# Point mutations in a minibinder against a DUF3892 domain-containing protein

The target is a DUF3892 domain-containing protein from the TACK group.

Target sequence: MGKWADYLISAVKYDTKNRIIQVRQHQDFGEKIDEGEIIDRDTLTSNLKHGKTYMTVFSSNNNWKPGDYVRIVKMSGSYSIRTDSNKVEHDNLKFVLELE

Starting binder sequence: SYERAIAILQRVLALVQRSARESGMSREERQRYLDEANGLINFIGGAMSRGDPRGAARYTNQLISAVRHDPAALRAALEFAREIGVEVEPSALQ

Backbone model:
């Protein structure tokens, strides 16, 4: 099984203005995926800007399944972190579990 | 609209997660419920993204079946079916 991305996001926490506060990311080594760590929005943004690839993941039948690539969507004077390309100021990773 | 449909489906996932967390389910039952519902929600999203209405309908009925005993999640899943025009199969509610 090949590598899906540099990092995989399994959970997300948003603030009341629909901005990502934190995500649980896992390093994807191809043959294995680590147990994960919590990072904040600034770290996620920095990694994306430096060319690290991110993909959302979900669990199905006790196996990780690939979701969607995560991207920065640029707008005039702002940006959002989304799995689609919609120019909307709200962050949205679609179907990712809430970080508990 | 597509955005509204996605928002309803996100609400289904949130309700499933809440129910699993707050229920008397065992850890295994909770994980099985979350995996099934979350998997189906992602498969519905994929079908919609690639323009596959038959696949979206099939997965939506499977989602309804998976959440049929969770009243809040079921209501949201039925709202989603209405939003995207999916006919609910009677067997999904049994």
């Amino acid at each position: 099984m090949g590598k899906w991305a540099d990092y995989l996001i399994s959970a997300v926490k948003y603030d009341t203005k629909n901005r990502i506060i934190q995500v649980r990311q896992h390093q994807d080594f191809g043959e294995k995926i680590d147990e994960g760590e919590i990072i904040d929005r600034d770290t996620l943004t920095s990694n994306l800007k430096h060319g690290k690839t991110y993909m959302t993941v979900f669990s199905s039948n006790n196996n990780w399944k690939p979701g969607d690539y995560v991207r920065i969507v640029k707008m005039s004077g702002s940006y959002s972190i989304r799995t689609d390309s919609n120019k909307v100021e709200h962050d949205n990773l679609k179907f990712v579990l809430e970080l508990e | 609209s597509y955005e509204r449909a996605i928002a309803i489906l996100q609400r289904v996932l949130a309700l499933v997660q809440r129910s699993a967390r707050e229920s008397g389910m065992s850890r295994e039952e909770r994980q099985r419920y979350l995996d099934e519902a979350n998997g189906l929600i992602n498969f519905i999203g994929g079908a919609m993204s690639r323009g596959d209405p038959r696949g979206a309908a099939r997965y939506t009925n499977q989602l309804i079946s998976a959440v049929r005993h969770d009243p809040a999640a079921l209501r949201a899943a039925l709202e989603f079916a209405r939003e995207i025009g999916v006919e609910v199969e009677p067997s999904a509610l049994q």

All structures and binding outcomes described here are computational predictions, not measurements.

## G to Q at position 39

Changing G to Q at position 39, in the binder's second helix, is predicted to be tolerated. Glycine only grazes target F58, S59 and S60, whereas glutamine rests against F58 and S60 and hydrogen-bonds to S60. Binder I6 meanwhile loses contact with target K94, which may offset the gain. The starting design remains the reference, the best design so far and the basis for the next mutant.

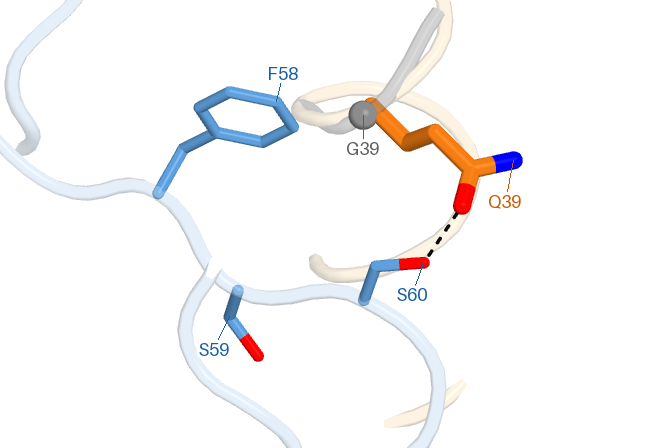
G to Q at position 39, with the old side chain in gray, the new one in orange, and target F58, S59 and S60 in blue. Only one of the repeated predictions is pictured each time, with dashes for its possible hydrogen bonds; the text follows the consensus of the predictions, so the two can differ.

## E to F at position 3

Affinity is expected to stay about the same with E to F at position 3, in the first helix. The aromatic ring lies against target N86, which the glutamate scarcely reaches, and binder R21 gains a salt bridge to target E98. Neither addition brings a clear benefit, and the mutation is not kept.

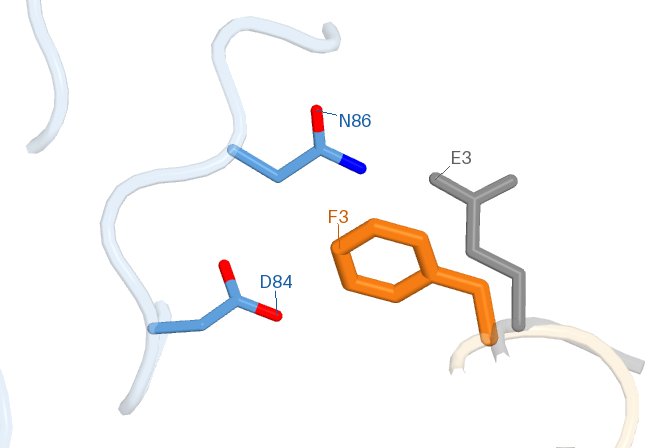
E to F at position 3, with target D84 and N86.

## Q to E at position 31

The mutation Q to E at position 31, in helix 2, is predicted to be neutral. Glutamine brushes target S59 and N62, while glutamate has no lasting partner. Elsewhere, binder D35 gains hydrogen bonds to the backbone of target S60 and N61, and binder N38 settles against target L97. The reference is unchanged.

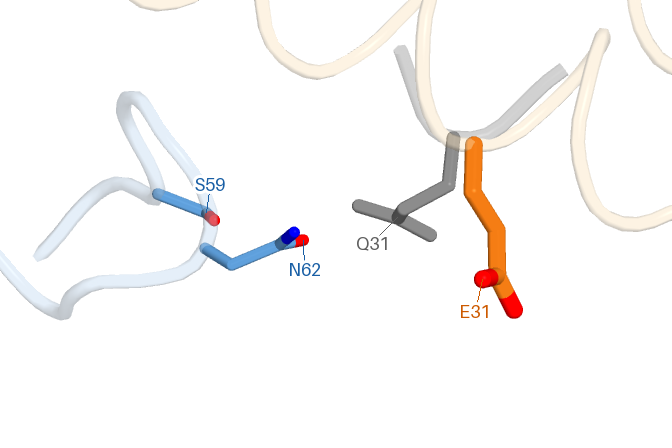
Q to E at position 31, with target S59 and N62.

## F to Y at position 43

Little change in affinity is expected from F to Y at position 43, in helix 2. Both rings sit against target F58, and the added hydroxyl finds no steady hydrogen-bond partner on the target. The reference keeps its phenylalanine.

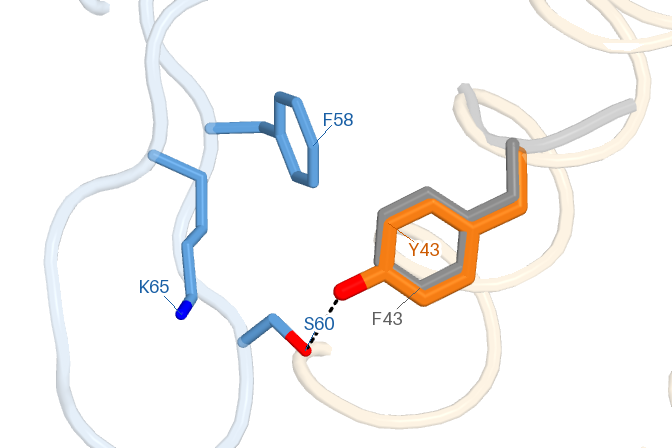
F to Y at position 43, with target F58, S60 and K65.

## L to R at position 13

Mutating L to R at position 13 is predicted to be severely damaging. This helix 1 leucine lies against target F95 and L97, and with arginine in its place the binder cannot be reliably positioned on the target. A likely cause is the cost of forcing a long, charged side chain into a hydrophobic contact. Leucine is retained.

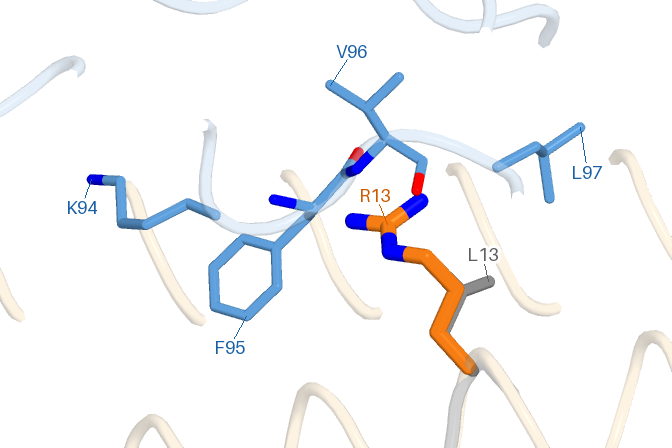
L to R at position 13, overlaid on the reference pose, with target K94, F95, V96 and L97.

## Q to K at position 17

The change from Q to K at position 17, in helix 1, is expected to reduce affinity sharply. Glutamine contacts target L97 and E98 and hydrogen-bonds to the E98 backbone. The lysine mutant has no dependable binding mode and is discarded. Although a positive charge might seem suited to the acidic target residues E98 and E100, this site appears to need the shape and hydrogen bonding of the amide.

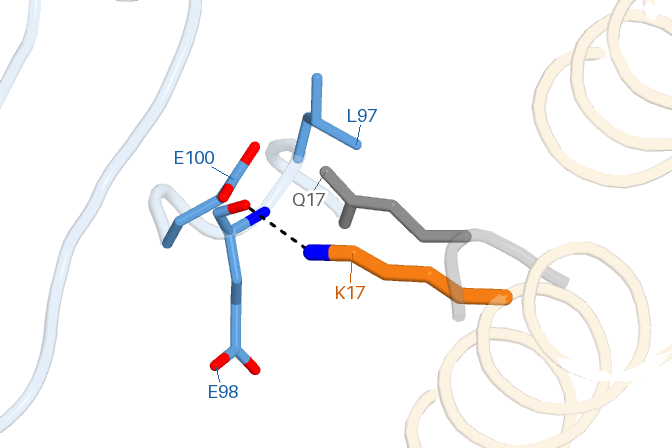
Q to K at position 17, with target L97, E98 and E100.

## N to D at position 38

A large loss of affinity is predicted for N to D at position 38, in helix 2. Asparagine makes only glancing contact with target F58, S59, F95 and L97, yet the similarly sized aspartate leaves the bound arrangement uncertain. Such light contacts do not explain the result alone. Aspartate may bury a charge among hydrophobic groups, and it lacks the amide's hydrogen-bond donor. Asparagine stays.

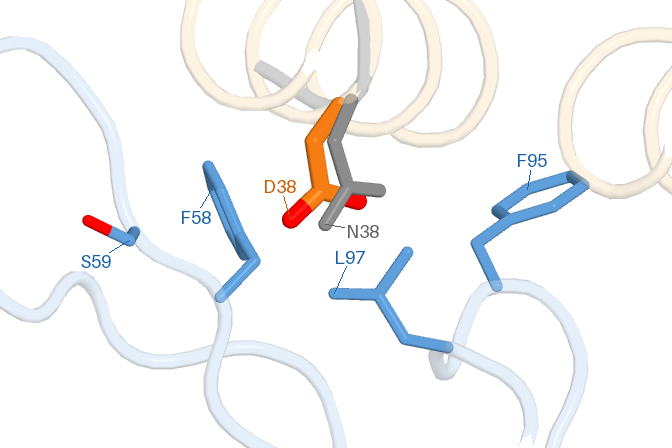
N to D at position 38, overlaid on the reference pose, with target F58, S59, F95 and L97.

## Q to E at position 10

The mutation Q to E at position 10, in helix 1, is expected to enhance affinity. Glutamate preserves the hydrogen bond to target N92 and the contact with F95, but gives up glutamine's packing against K94 and its bond to that residue's backbone.

Contacts also shift elsewhere. Binder N38 now meets target L97, and binder N42 hydrogen-bonds to the backbone of target F95, while binder L13 parts from target L97 and binder D35 from target S59. The benefit may come from this reseating, or from placing a negative charge near target K94, although no salt bridge is seen. This mutant becomes the reference.

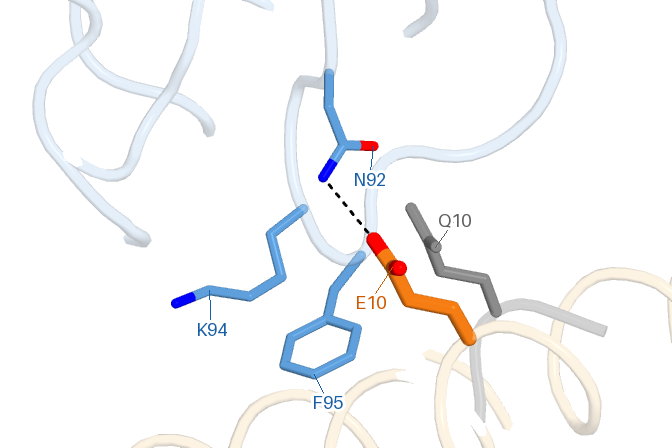
Q to E at position 10, with target N92, K94 and F95.

## G to A at position 45

Changing G to A at position 45, in helix 2, is predicted to be advantageous. Glycine hardly reaches target F95, whereas the alanine methyl group packs against it. Binder E10 also gains contact with target K94, binder L34 meets target L97, and binder N38 hydrogen-bonds to the backbone of target F95. Alanine plausibly fills a small gap while steadying the helix. The mutation is carried forward with E10 in the new reference.

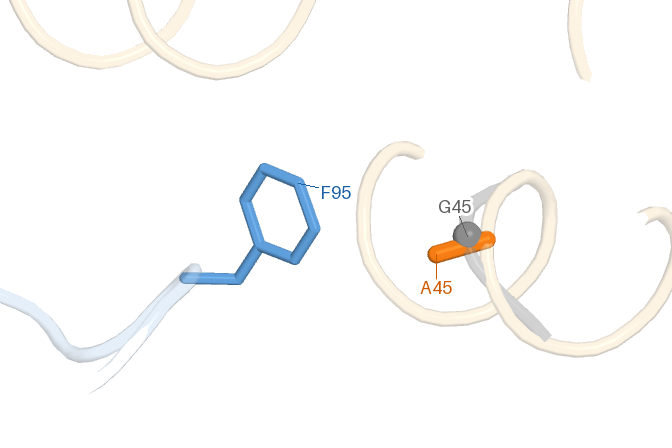
G to A at position 45, with target F95.

## R to E at position 11

Reversing the charge from R to E at position 11 leaves predicted affinity essentially unchanged. Neither side chain engages the target steadily from this helix 1 site, which probably explains the tolerance. A salt bridge appears between binder R30 and target E100, but the mutant does not replace the reference.

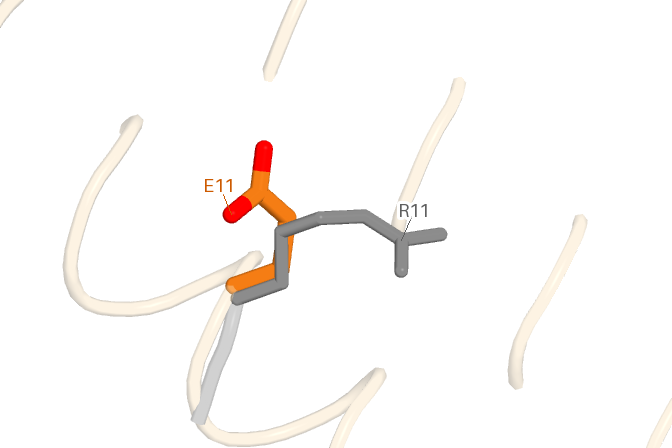
R to E at position 11, with no target residue near enough to be drawn.

## L to I at position 9

The exchange of L to I at position 9, in helix 1, is expected to reduce affinity. Both isomers contact target F95, so the contacts offer no direct explanation. Isoleucine branches closer to the backbone, which may fit the ring less well or suit the helix less. The reference keeps leucine.

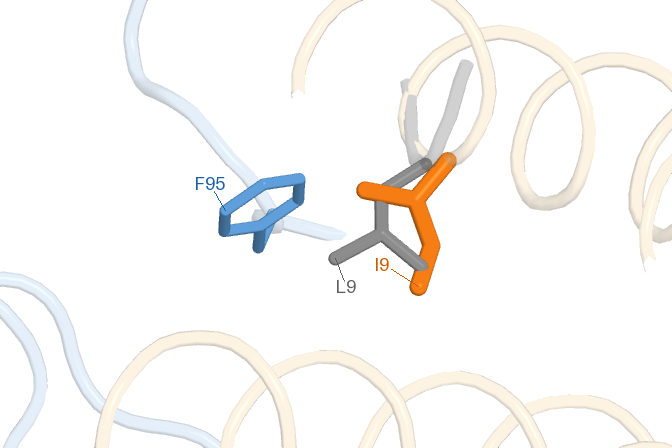
L to I at position 9, with target F95.

## F to M at position 43

The mutant with F to M at position 43 is predicted to bind about as well as the reference. Phenylalanine here touches target F58 and S60, and methionine keeps only the F58 contact. An aromatic ring therefore seems dispensable, though methionine offers no advantage and is not adopted.

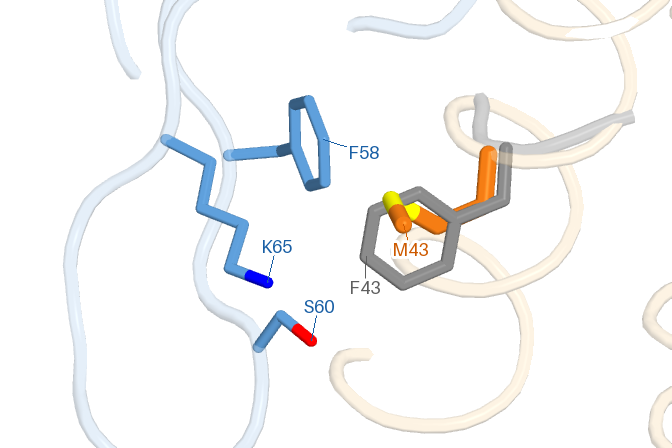
F to M at position 43, with target F58, S60 and K65.

## L to R at position 34

Mutating L to R at position 34, in helix 2, is predicted to be tolerated. Arginine maintains leucine's contact with target L97, presumably through its aliphatic stem. It also hydrogen-bonds to the backbone of target E98 and lies against E100, forming a salt bridge. The cost of desolvating and ordering this long side chain may cancel those gains. The reference stands.

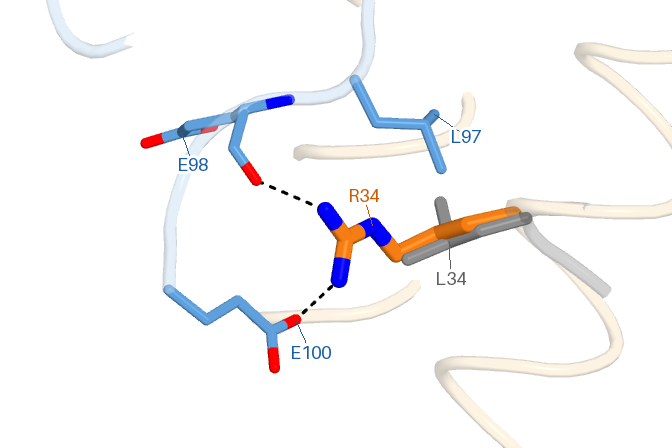
L to R at position 34, with target L97, E98 and E100.

## R to E at position 21

Reversing the charge from R to E at position 21, in helix 1, is expected to reduce affinity greatly. In the reference, arginine only skims target E98 and E100, but the mutation puts a negative charge close to E98. Repulsion from this acidic end of the target is the probable cause, since charges interact without tight packing. Arginine is retained.

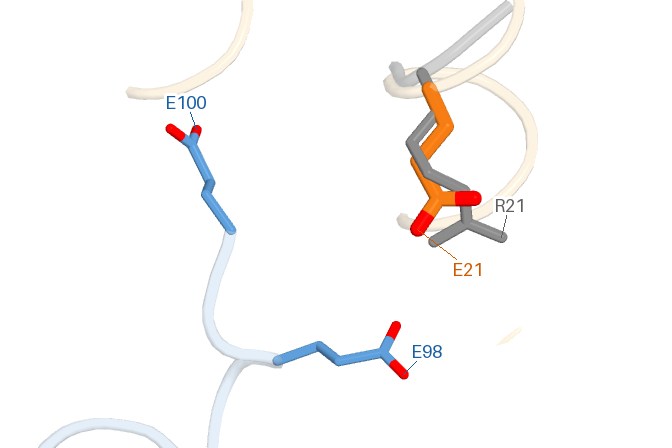
R to E at position 21, with target E98 and E100.

## L to Y at position 9

The mutation L to Y at position 9 is predicted to be highly damaging. Leucine fits against target F95, whereas the tyrosine mutant yields no trustworthy complex and is dropped. The larger, more polar ring probably cannot be accommodated. Together with the isoleucine result, this suggests a site selective for leucine's shape.

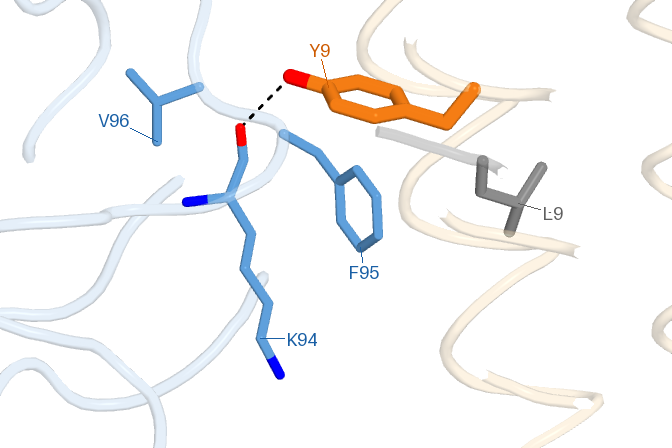
L to Y at position 9, with target K94, F95 and V96.

## L to H at position 34

Lower affinity is expected with L to H at position 34. Histidine still contacts target L97, and binder R30 gains a salt bridge to target E100, so no lost contact accounts for the decline. Leucine and arginine can both present flexible aliphatic carbons to L97, and a rigid, polar ring may be a poorer partner. The mutation is not kept.

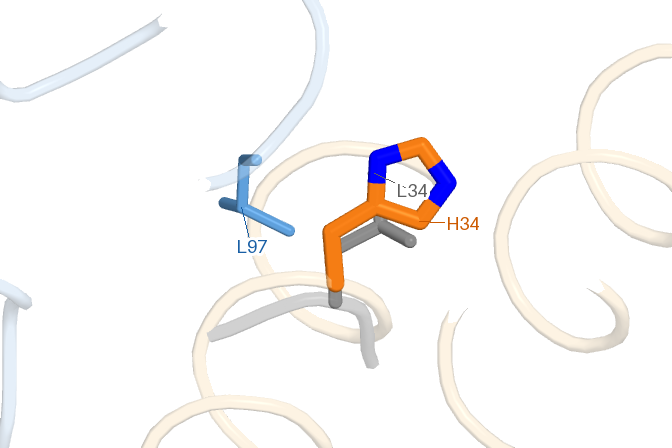
L to H at position 34, with target L97.

## F to E at position 43

Changing F to E at position 43 is predicted to have little effect. Glutamate still lies against target F58, replaces packing against S60 with a hydrogen bond, and forms a salt bridge to target K65. These polar interactions may compensate for the lost ring, or the position may simply contribute little. The reference is unchanged.

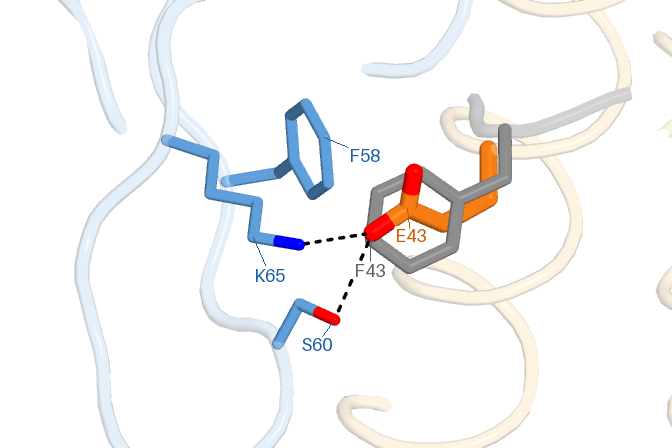
F to E at position 43, with target F58, S60 and K65.

## Q to E at position 31, revisited

Made in the reference carrying E10 and A45, Q to E at position 31 is expected to reduce affinity substantially. Glutamine now lightly touches target L97, while glutamate has no stable contact, and binder E10 loses its packing against target K94. These small changes do not fully explain so large an effect. The same mutation is predicted to be neutral in the starting design, so the altered seating may have brought this position nearer the target's acidic end.

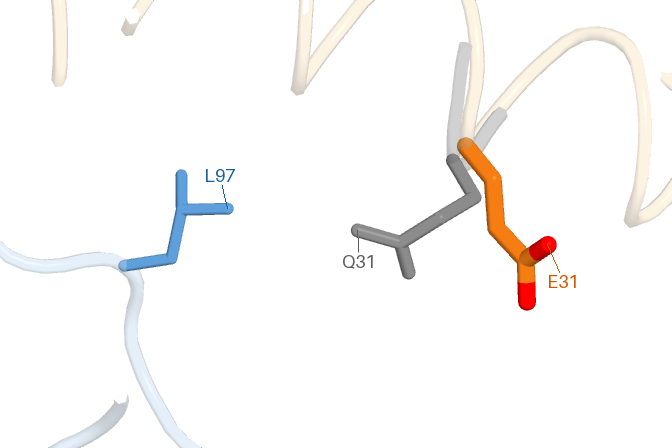
Q to E at position 31, with target L97.

## The final design and what the target favors

The best design combines Q to E at position 10 with G to A at position 45. It is predicted to bind far better than the starting design, and its interface is modelled with confidence.

Final binder sequence: SYERAIAILERVLALVQRSARESGMSREERQRYLDEANGLINFIAGAMSRGDPRGAARYTNQLISAVRHDPAALRAALEFAREIGVEVEPSALQ

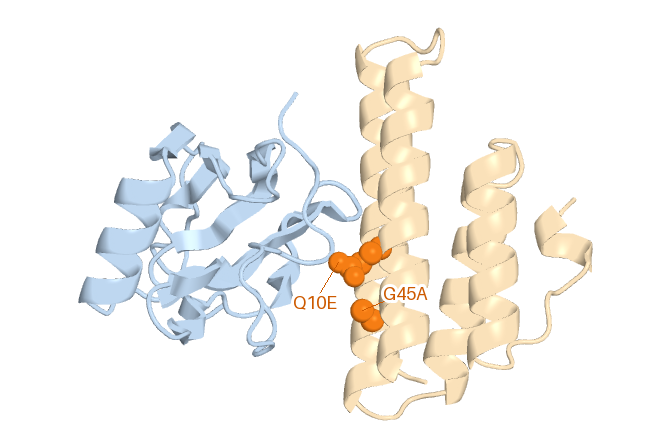
The final complex, with the target in pale blue, the binder in pale orange, and the mutated side chains E10 and A45 as orange spheres.

The predictions favor a close hydrophobic fit around the target loop residues F95 and L97. Binder I6, L9, E10, L13, I41 and A45 surround F95, while binder Q17, L34 and N38 meet L97. Among the residues compared, leucine is preferred at positions 9 and 13, and alanine over glycine at 45. Position 34 accepts leucine or arginine, both of which offer an aliphatic surface.

Polar groups complete this interface. The amides of binder N38 and N42 hydrogen-bond to the backbone of target F95, and that of binder Q17 to the backbone of target E98. Glutamate is favored at position 10, where it bonds to target N92 beside K94. Position 43, against the target's strand residue F58, is permissive, accepting aromatic, aliphatic or acidic side chains.

The predictions argue against charged replacements like those made at positions 13, 17 and 38, isoleucine or tyrosine at 9, and histidine at 34. They also disfavor glutamate at 21, near target E98 and E100, and at 31 once E10 and A45 are present. Extra hydrogen bonds and salt bridges away from F95 bring no clear predicted gain, whereas both advantageous mutations lie directly against that target residue.